Q: The target is a bacterial DUSAM domain-containing protein, with this sequence: MQAAIAAVHDEASRAEDTDWPQVLALYEVLMGLMDNPMVALNHAIATAMVHGPRAGLSLLEGLAREGRLEGNHRLDAVRAHLLERAGKTGAAVVHYRKAAERTTSLPERDYLLTQAARLSDEMA

The starting minibinder is: MESKEEKVREFSRAIEELRASGPDLSWLAIMVENLRYMFVHPDDDDVREAIWKVYRIYVRAFERYLRRRRRRRRRRRRR

In silico complex, binder last:
């Protein structure tokens, strides 16, 4: 799974001038300019896109310990996605469901529950 | 020249498109939601401009992905 994602991104970078490394660099600048947990969350996502899901999950662990995203569905949604990419499917299902319970967006809730159901069926 | 309000509407359209495009793009939708939030609540104008620049990079990558996806769908229909 991770290898296929990395290959797709490598091809996009070479073929279409993908700016994922530039996006990471811009979030690193933003991290230096402001102390905002939404910036830190997006920085963790960008890190995962460039360096793989384990690197992103490590940053999420630090962000979760700070408490500023306690109960925030965005933390759980990102954690679920990265856990899935890392092959930790059972943990991903747990966090997709937590994100669905915590969002106020009905379309997003339906989407997150669909992801949880899809992964649960794959485990069976 | 785009006004602040036009830029906020562009964020919202991109989020809707990302959510509608399938499960592999959910994290991009989350990233764009977070950018929209920071764009609406900036500490100052320099922060707002930085947020817009980062968003523009995402939009271009996303547009290229959708363009490739549409070409693959057209090729499958012709087969």
């Amino acid at each position: 799974m991770q290898a296929a994602i990395a290959a797709v991104h490598d091809e996009a970078s070479r073929a279409e001038d993908t700016d994922w490394p530039q996006v990471l660099a811009l979030y690193e600048v933003l991290m230096g300019l402001m102390d905002n947990p939404m910036v830190a969350l997006n920085h963790a996502i960008a890190t995962a896109m460039v360096h793989g899901p384990r690197a992103g999950l490590s940053l999420l662990e630090g962000l979760a310990r700070e408490g500023r995203l306690e109960g925030n569905h965005r933390l759980d949604a990102v954690r679920a996605h990265l856990l899935e990419r890392a092959g930790k499917t059972g943990a991903a299902v747990v966090h997709y469901r937590k994100a669905a319970e915590r969002t106020t967006s009905l379309p997003e809730r339906d989407y997150l529950l669909t992801q949880a159901a899809r992964l649960s069926d794959e485990m069976a | 020249m785009e006004s602040k309000e036009e830029k906020v509407r562009e964020f919202s359209r991109a989020i809707e498109e990302l959510r509608a495009s399938g499960p592999d793009l959910s994290w991009l939708a989350i990233m764009v939601e977070n950018l929209r939030y920071m764009f609406v609540h900036p500490d100052d104008d320099d922060v707002r401009e930085a947020i817009w620049k980062v968003y523009r990079i995402y939009v271009r990558a996303f547009e290229r992905y959708l363009r490739r996806r549409r070409r693959r769908r057209r090729r499958r229909r012709r087969r």

Every structure and binding outcome here is computed rather than measured. Is the binder variant W27->Y/L28->F/V47->Q/A61->V worth pursuing for binding?

A: Yes, it is predicted to bind better and becomes the best design so far. On the binder's second helix, Y27 keeps a ring against target W20, I45, M49 and H81, adding a hydrogen bond to H81's backbone, while F28 fits more closely against W20. On the third helix, Q47 stays beside target M34 and V61 reaches target D19. The pose also shifts, so no single change earns the credit.

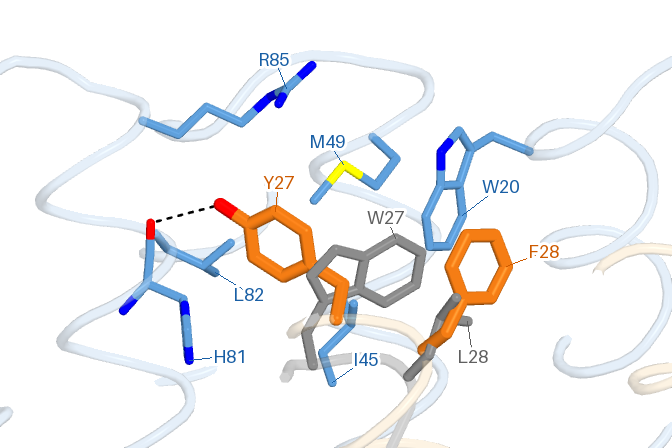
W27->Y/L28->F near target W20, I45, M49 and H81, with old side chains gray, new ones orange and target residues blue. In every panel, a dashed line is a polar contact in that particular model; a bond that most other predictions lack is treated as absent in the text.

Q: Does S26->H/V61->N strengthen or weaken the modelled complex?

A: It weakens it. Binder position 26 trades a hydrogen bond with target H81 for one with Y111, and N61 loses valine's contact with target D19. Histidine may be too bulky here, though either change could be responsible.

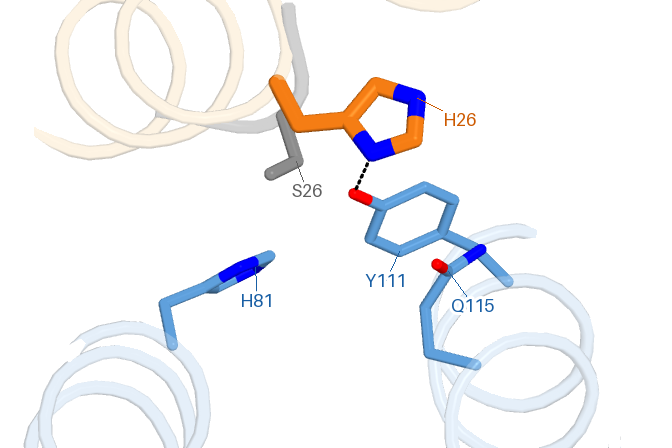
S26->H near target H81, Y111 and Q115.

Q: Is N34->M/R64->K tolerated without loss of affinity?

A: Yes, predicted affinity is about unchanged, and neither change is kept. Binder M34 gives up a hydrogen bond to target N42 but gains packing against L41 and R74, perhaps an even trade. Binder K64 loses the salt bridge to target E16 while bonding to the backbone of both E16 and D17.

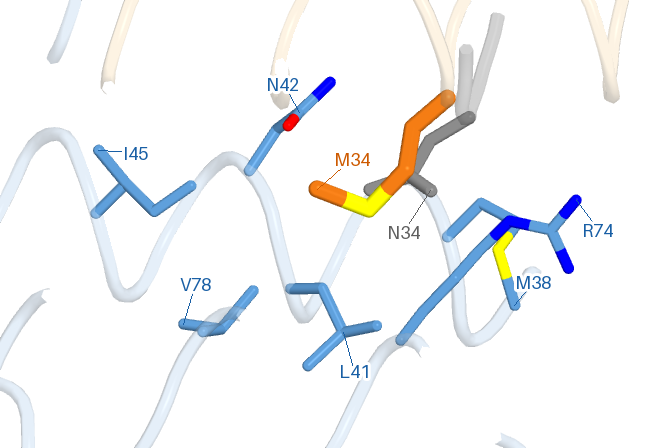
N34->M near target M38, L41, N42 and R74.

Q: Is binding preserved, improved or reduced following M31->N/E33->D/D46->G/Q47->L?

A: Predicted binding is greatly reduced, with no reliable placement of the binder. Binder M31 had nestled among target W20, V23, Y27, N42 and I45, a mostly nonpolar patch that probably suits asparagine poorly. Glycine may also loosen the third helix, but the causes cannot be separated.

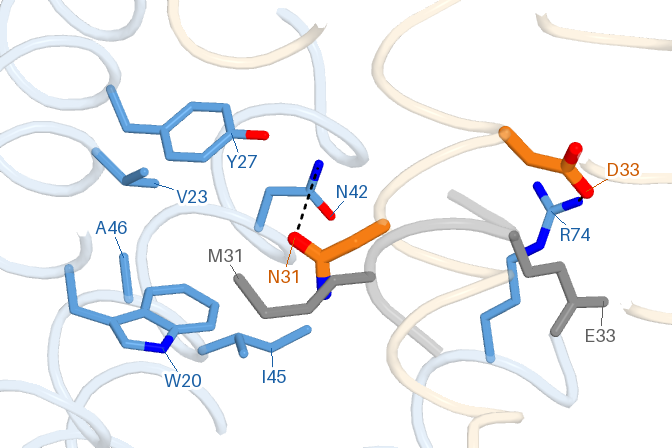
M31->N/E33->D near target W20, Y27, N42, I45 and R74.

Q: Does M31->L/I51->V/I57->D/R64->K lose or gain affinity relative to the best design so far?

A: It loses a great deal of predicted affinity. Binder L31 keeps target W20, N42 and I45 but misses V23 and Y27, V51 only grazes target M34, and K64 holds no lasting contact. Binder D57 puts a charge against the target's nonpolar L26, one plausible cost among several.

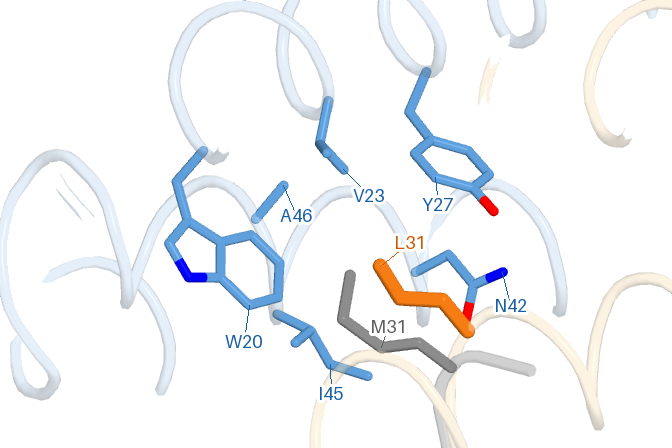
M31->L near target W20, V23, Y27, N42 and I45.

Q: Is R19->Y/K53->T worth pursuing for binding?

A: No, it is expected to bind worse. On the binder's first helix, Y19 still lies against target Y111, but a neutral hydrogen bond replaces the salt bridge to E108. That lost charge pairing may outweigh binder T53's new hydrogen bond to target H9.

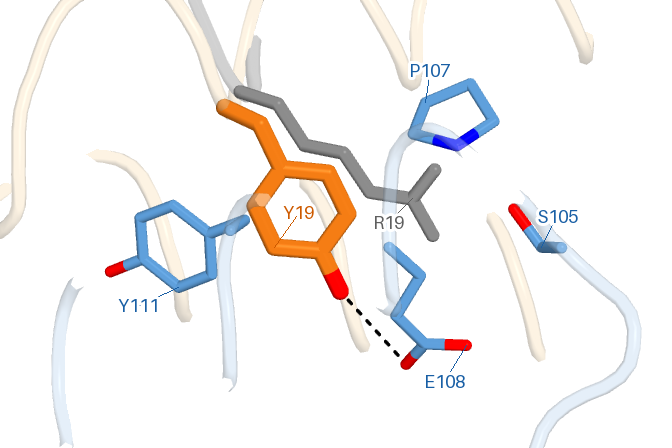
R19->Y near target P107, E108 and Y111.

Q: Does Y27->W/D46->P strengthen or weaken the complex?

A: It weakens the modelled complex sharply. Binder W27 reaches additional target residues, L82 and R85, while losing the hydrogen bond to H81. Binder P46 has no lasting target contact, but proline could distort the third helix. Broader contact alone does not rescue this candidate.

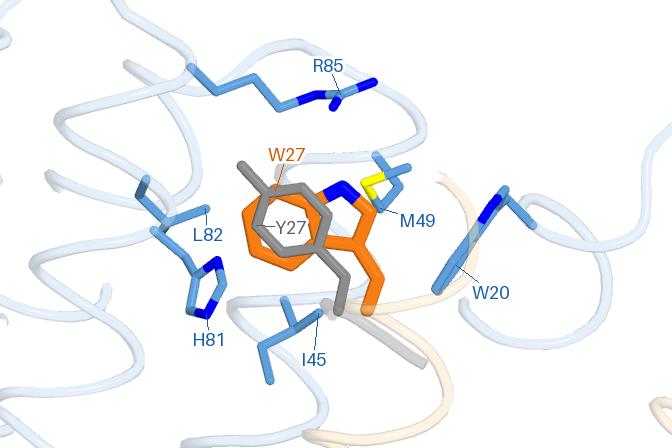
Y27->W near target W20, H81, L82 and R85.

Q: Is D44->N/I51->A tolerated without loss of affinity?

A: Yes, predicted affinity even improves, and both changes carry forward. Neither binder N44, in a loop, nor A51 touches the target steadily. Removing isoleucine from against target M34 may let neighbors settle: binder M38 now meets that methionine, and Q47 hydrogen-bonds to target N36. The gain comes despite binder R64 losing its salt bridge to target E16.

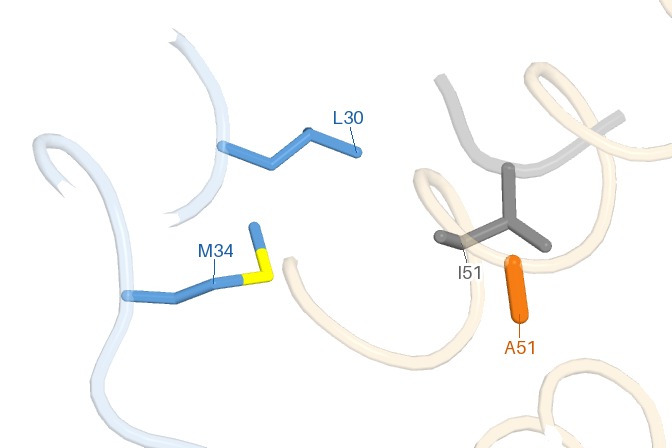
I51->A near target L30 and M34.

Q: Is binding preserved, improved or reduced following Y37->D/Q47->H?

A: It is greatly reduced in the prediction. Binder D37 forms a salt bridge with target R74, where tyrosine had packed, but H47 loses glutamine's hydrogen bond to target N36. Binder M38 and A50 also lose contact with target N36 and M34 respectively, suggesting that this whole region loosens.

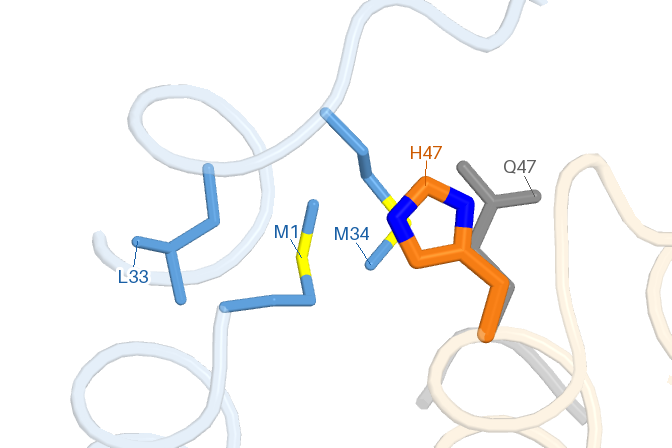
Q47->H near target M1, L33 and M34, with the old binder overlaid on the new pose.

Q: Does R19->K/Y27->R/M31->I/V54->I lose or gain affinity?

A: Predicted affinity falls steeply, and no trustworthy pose emerges. Binder R27 would bring a charge to the largely nonpolar surface of target W20, I45 and M49, and the branched I31 might fit poorly beside it. Without a pose, both explanations are guesses.

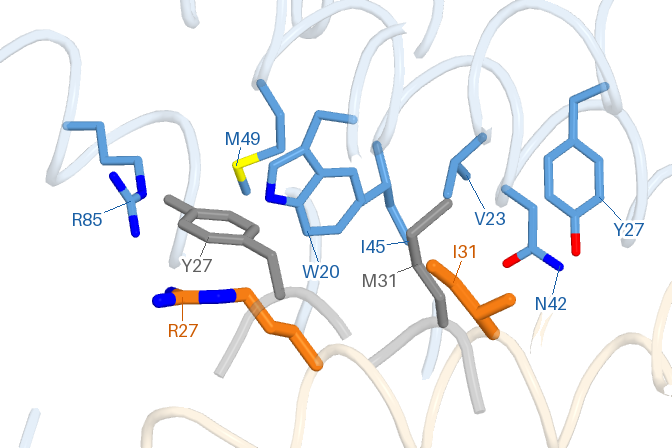
M31->I/Y27->R near target W20, Y27, N42, I45 and M49.

Q: Is R19->Q/Y58->L worth pursuing for binding?

A: No, it is predicted to bind much worse. Binder Q19 only brushes target Y111, which arginine had lain against, while L58 keeps tyrosine's contact with target V23. Losing the positive charge or the ring could matter, but these modest contact differences do not explain so large a drop.

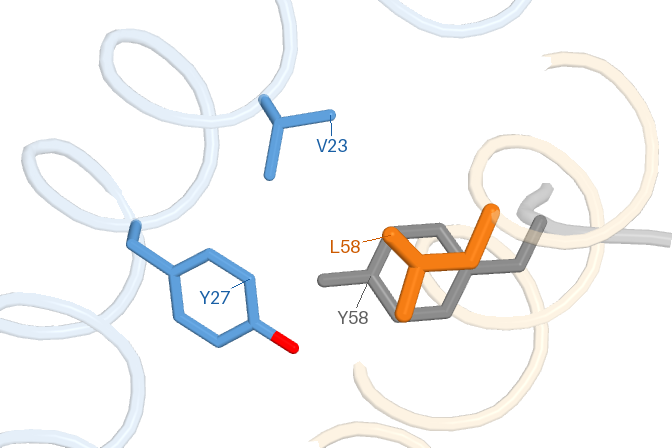
Y58->L near target V23 and Y27.

Q: Does M31->L/Y58->H strengthen or weaken the complex?

A: It strengthens the predicted complex, making this the best design so far. Binder L31 retains all of methionine's contacts, so leucine can fit here despite its part in an earlier failure. Binder H58 moves from target V23 to target Y27, resting against it and hydrogen-bonding to it. That pairing may help, though the two changes are not separated.

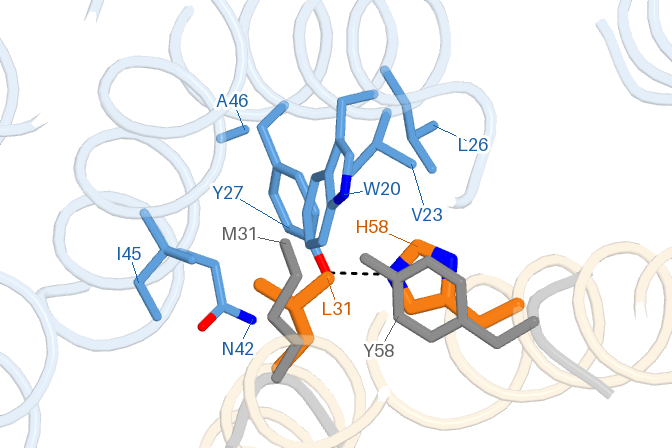
M31->L/Y58->H near target W20, V23, Y27, N42 and I45.

Q: Is A50->E/I57->V tolerated without loss of affinity?

A: Yes, with predicted affinity essentially unchanged, so neither is adopted. Binder E50 touches target M34 as alanine did, and V57, like isoleucine, just skims target L26. A new salt bridge between binder E33 and target R74 brings no evident benefit.

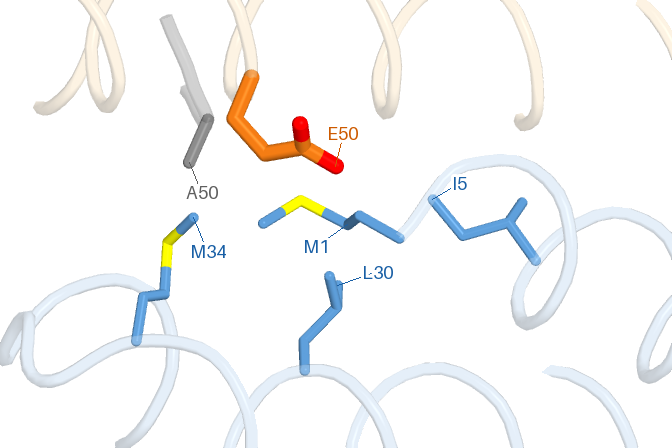
A50->E near target M1, I5, L30 and M34.

Q: Is binding preserved, improved or reduced following R19->F/L31->Q?

A: Modelled binding is reduced. Binder F19 fails to hold target Y111. Binder Q31 adds a hydrogen bond to the backbone of target N42 but loses target Y27, and its polar amide may be poorly compensated in these nonpolar surroundings.

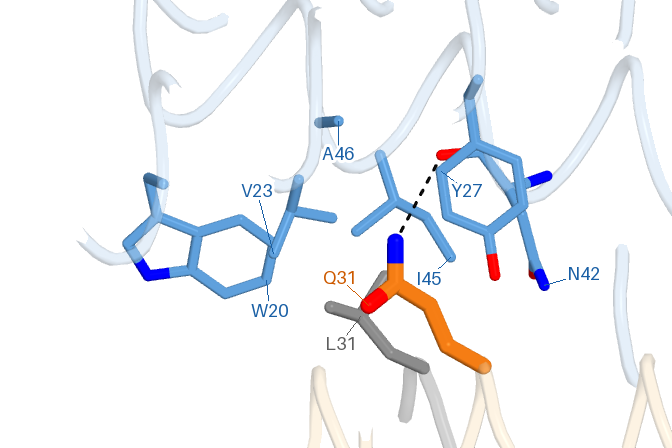
L31->Q near target W20, Y27, N42 and I45.

Q: Does I57->V/R64->I lose or gain affinity?

A: Neither, according to the prediction, and the best design so far stands. Binder V57 now touches target H9, while position 64 has no lasting contact before or after. Both appear peripheral.

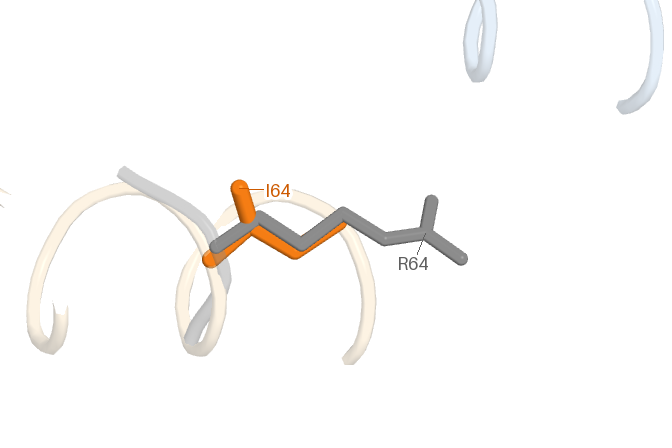
R64->I, with the old binder overlaid on the new pose and no target residue close enough to draw.

Q: Is R19->K/D24->E worth pursuing for binding?

A: Not for binding, which is predicted to stay about the same. Binder K19 preserves the long, positive side chain against target Y111, and E24, like aspartate, makes no steady contact. Both changes conserve charge, which may explain the tolerance.

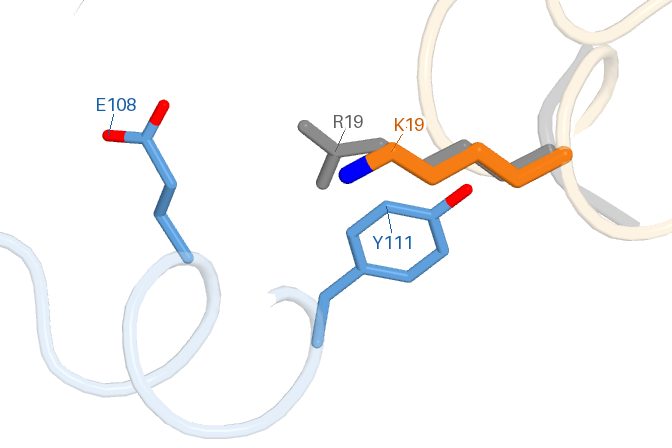
R19->K near target E108 and Y111.

Q: Does R19->D/R68->M strengthen or weaken the complex?

A: It weakens the computed complex greatly. Binder D19 loses target Y111 and brings a negative charge toward the target's E108, plausibly causing repulsion. Binder Y37 also leaves target R74. Position 68 has no steady contact either way, although M68 removes another positive charge.

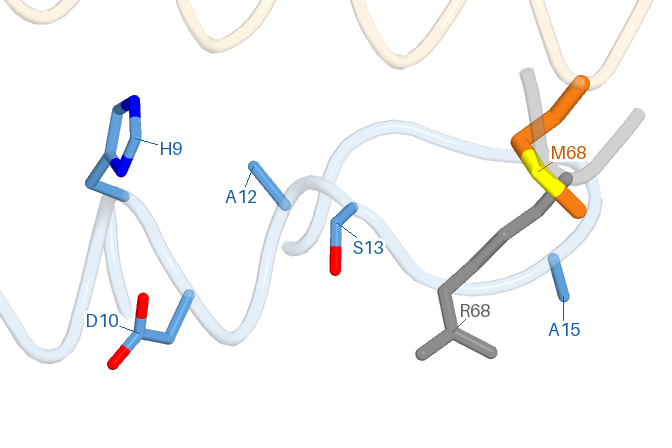
R68->M near target H9, D10, A12 and S13.

Q: Is Y37->E/V61->A tolerated without loss of affinity?

A: Yes, predicted affinity holds about level, and the changes are not kept. Binder E37 retains target M38 but releases R74, which binder E33 now engages in a salt bridge, perhaps compensating. Position 61 has no lasting contact in either design.

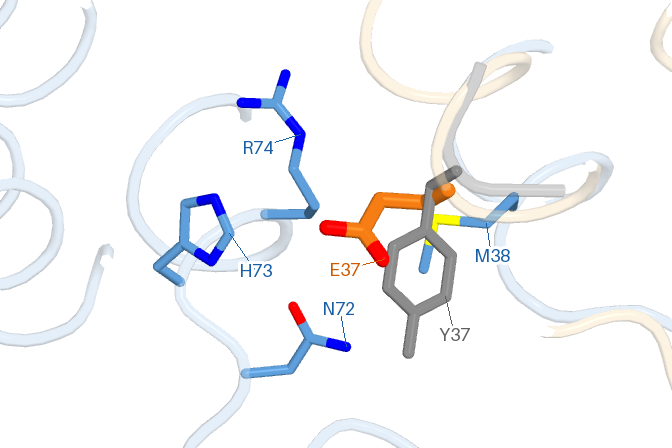
Y37->E near target M38, N72 and R74.

Q: Is binding preserved, improved or reduced following Y27->P/I30->L?

A: Predicted binding is improved, and both changes are kept. Binder P27 still meets target W20, M49 and H81, while giving up I45, R85 and the hydrogen bond to H81. Binder L30 keeps target I45 and H81 and extends to A77 and V78. A compact proline early in the helix may let leucine seat more deeply, though neither change appears alone.

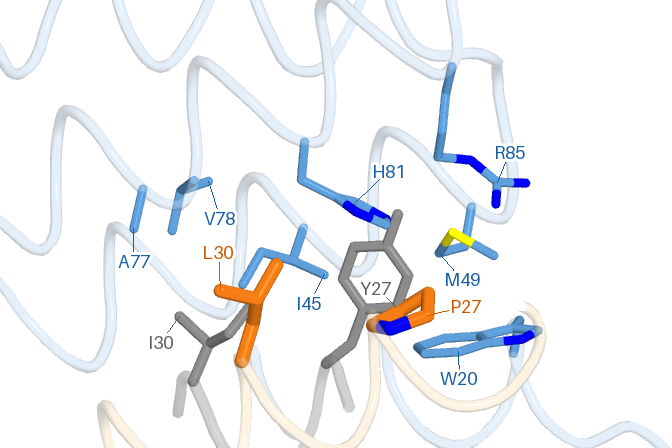
Y27->P/I30->L near target W20, I45, M49, A77, V78 and H81.

Q: Which design is best overall?

A: That last candidate, predicted to bind far better than the start and with a confidently modelled interface. It carries W27->P/L28->F/I30->L/M31->L/D44->N/V47->Q/I51->A/Y58->H/A61->V, giving: MESKEEKVREFSRAIEELRASGPDLSPFALLVENLRYMFVHPDNDDQREAAWKVYRIHVRVFERYLRRRRRRRRRRRRR

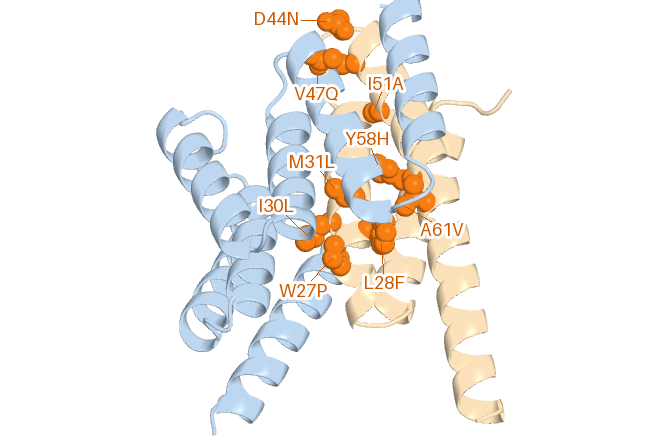
The final complex, with the target pale blue, the binder pale orange and side chains differing from the start as orange spheres.

Q: What does this target want from a binder?

A: The predictions favor a nonpolar face on the second helix. Binder P27, F28, L30 and L31 cover target W20, I45, M49, A77, V78 and H81, and position 27 need be neither large nor aromatic. Binder N34 hydrogen-bonds to target N42, though methionine is tolerated there.

On the third helix, they favor glutamine at 47 to bond with target N36, a small residue at 51, and histidine at 58 to pair with target Y27. Binder M38 and A50 rest against target M34, and V54 against target L26, Y27 and L30. At binder position 19, arginine or lysine suits target E108 and Y111.

They disfavor a neutral or acidic residue at 19, a polar one at 31, arginine at 27, aspartate at 57, and glycine or proline at 46. Each appears alongside other changes, so these cautions are inferences. Extra salt bridges to target R74 bring no consistent predicted gain, and close nonpolar fit with a few well-placed polar partners seems to matter more.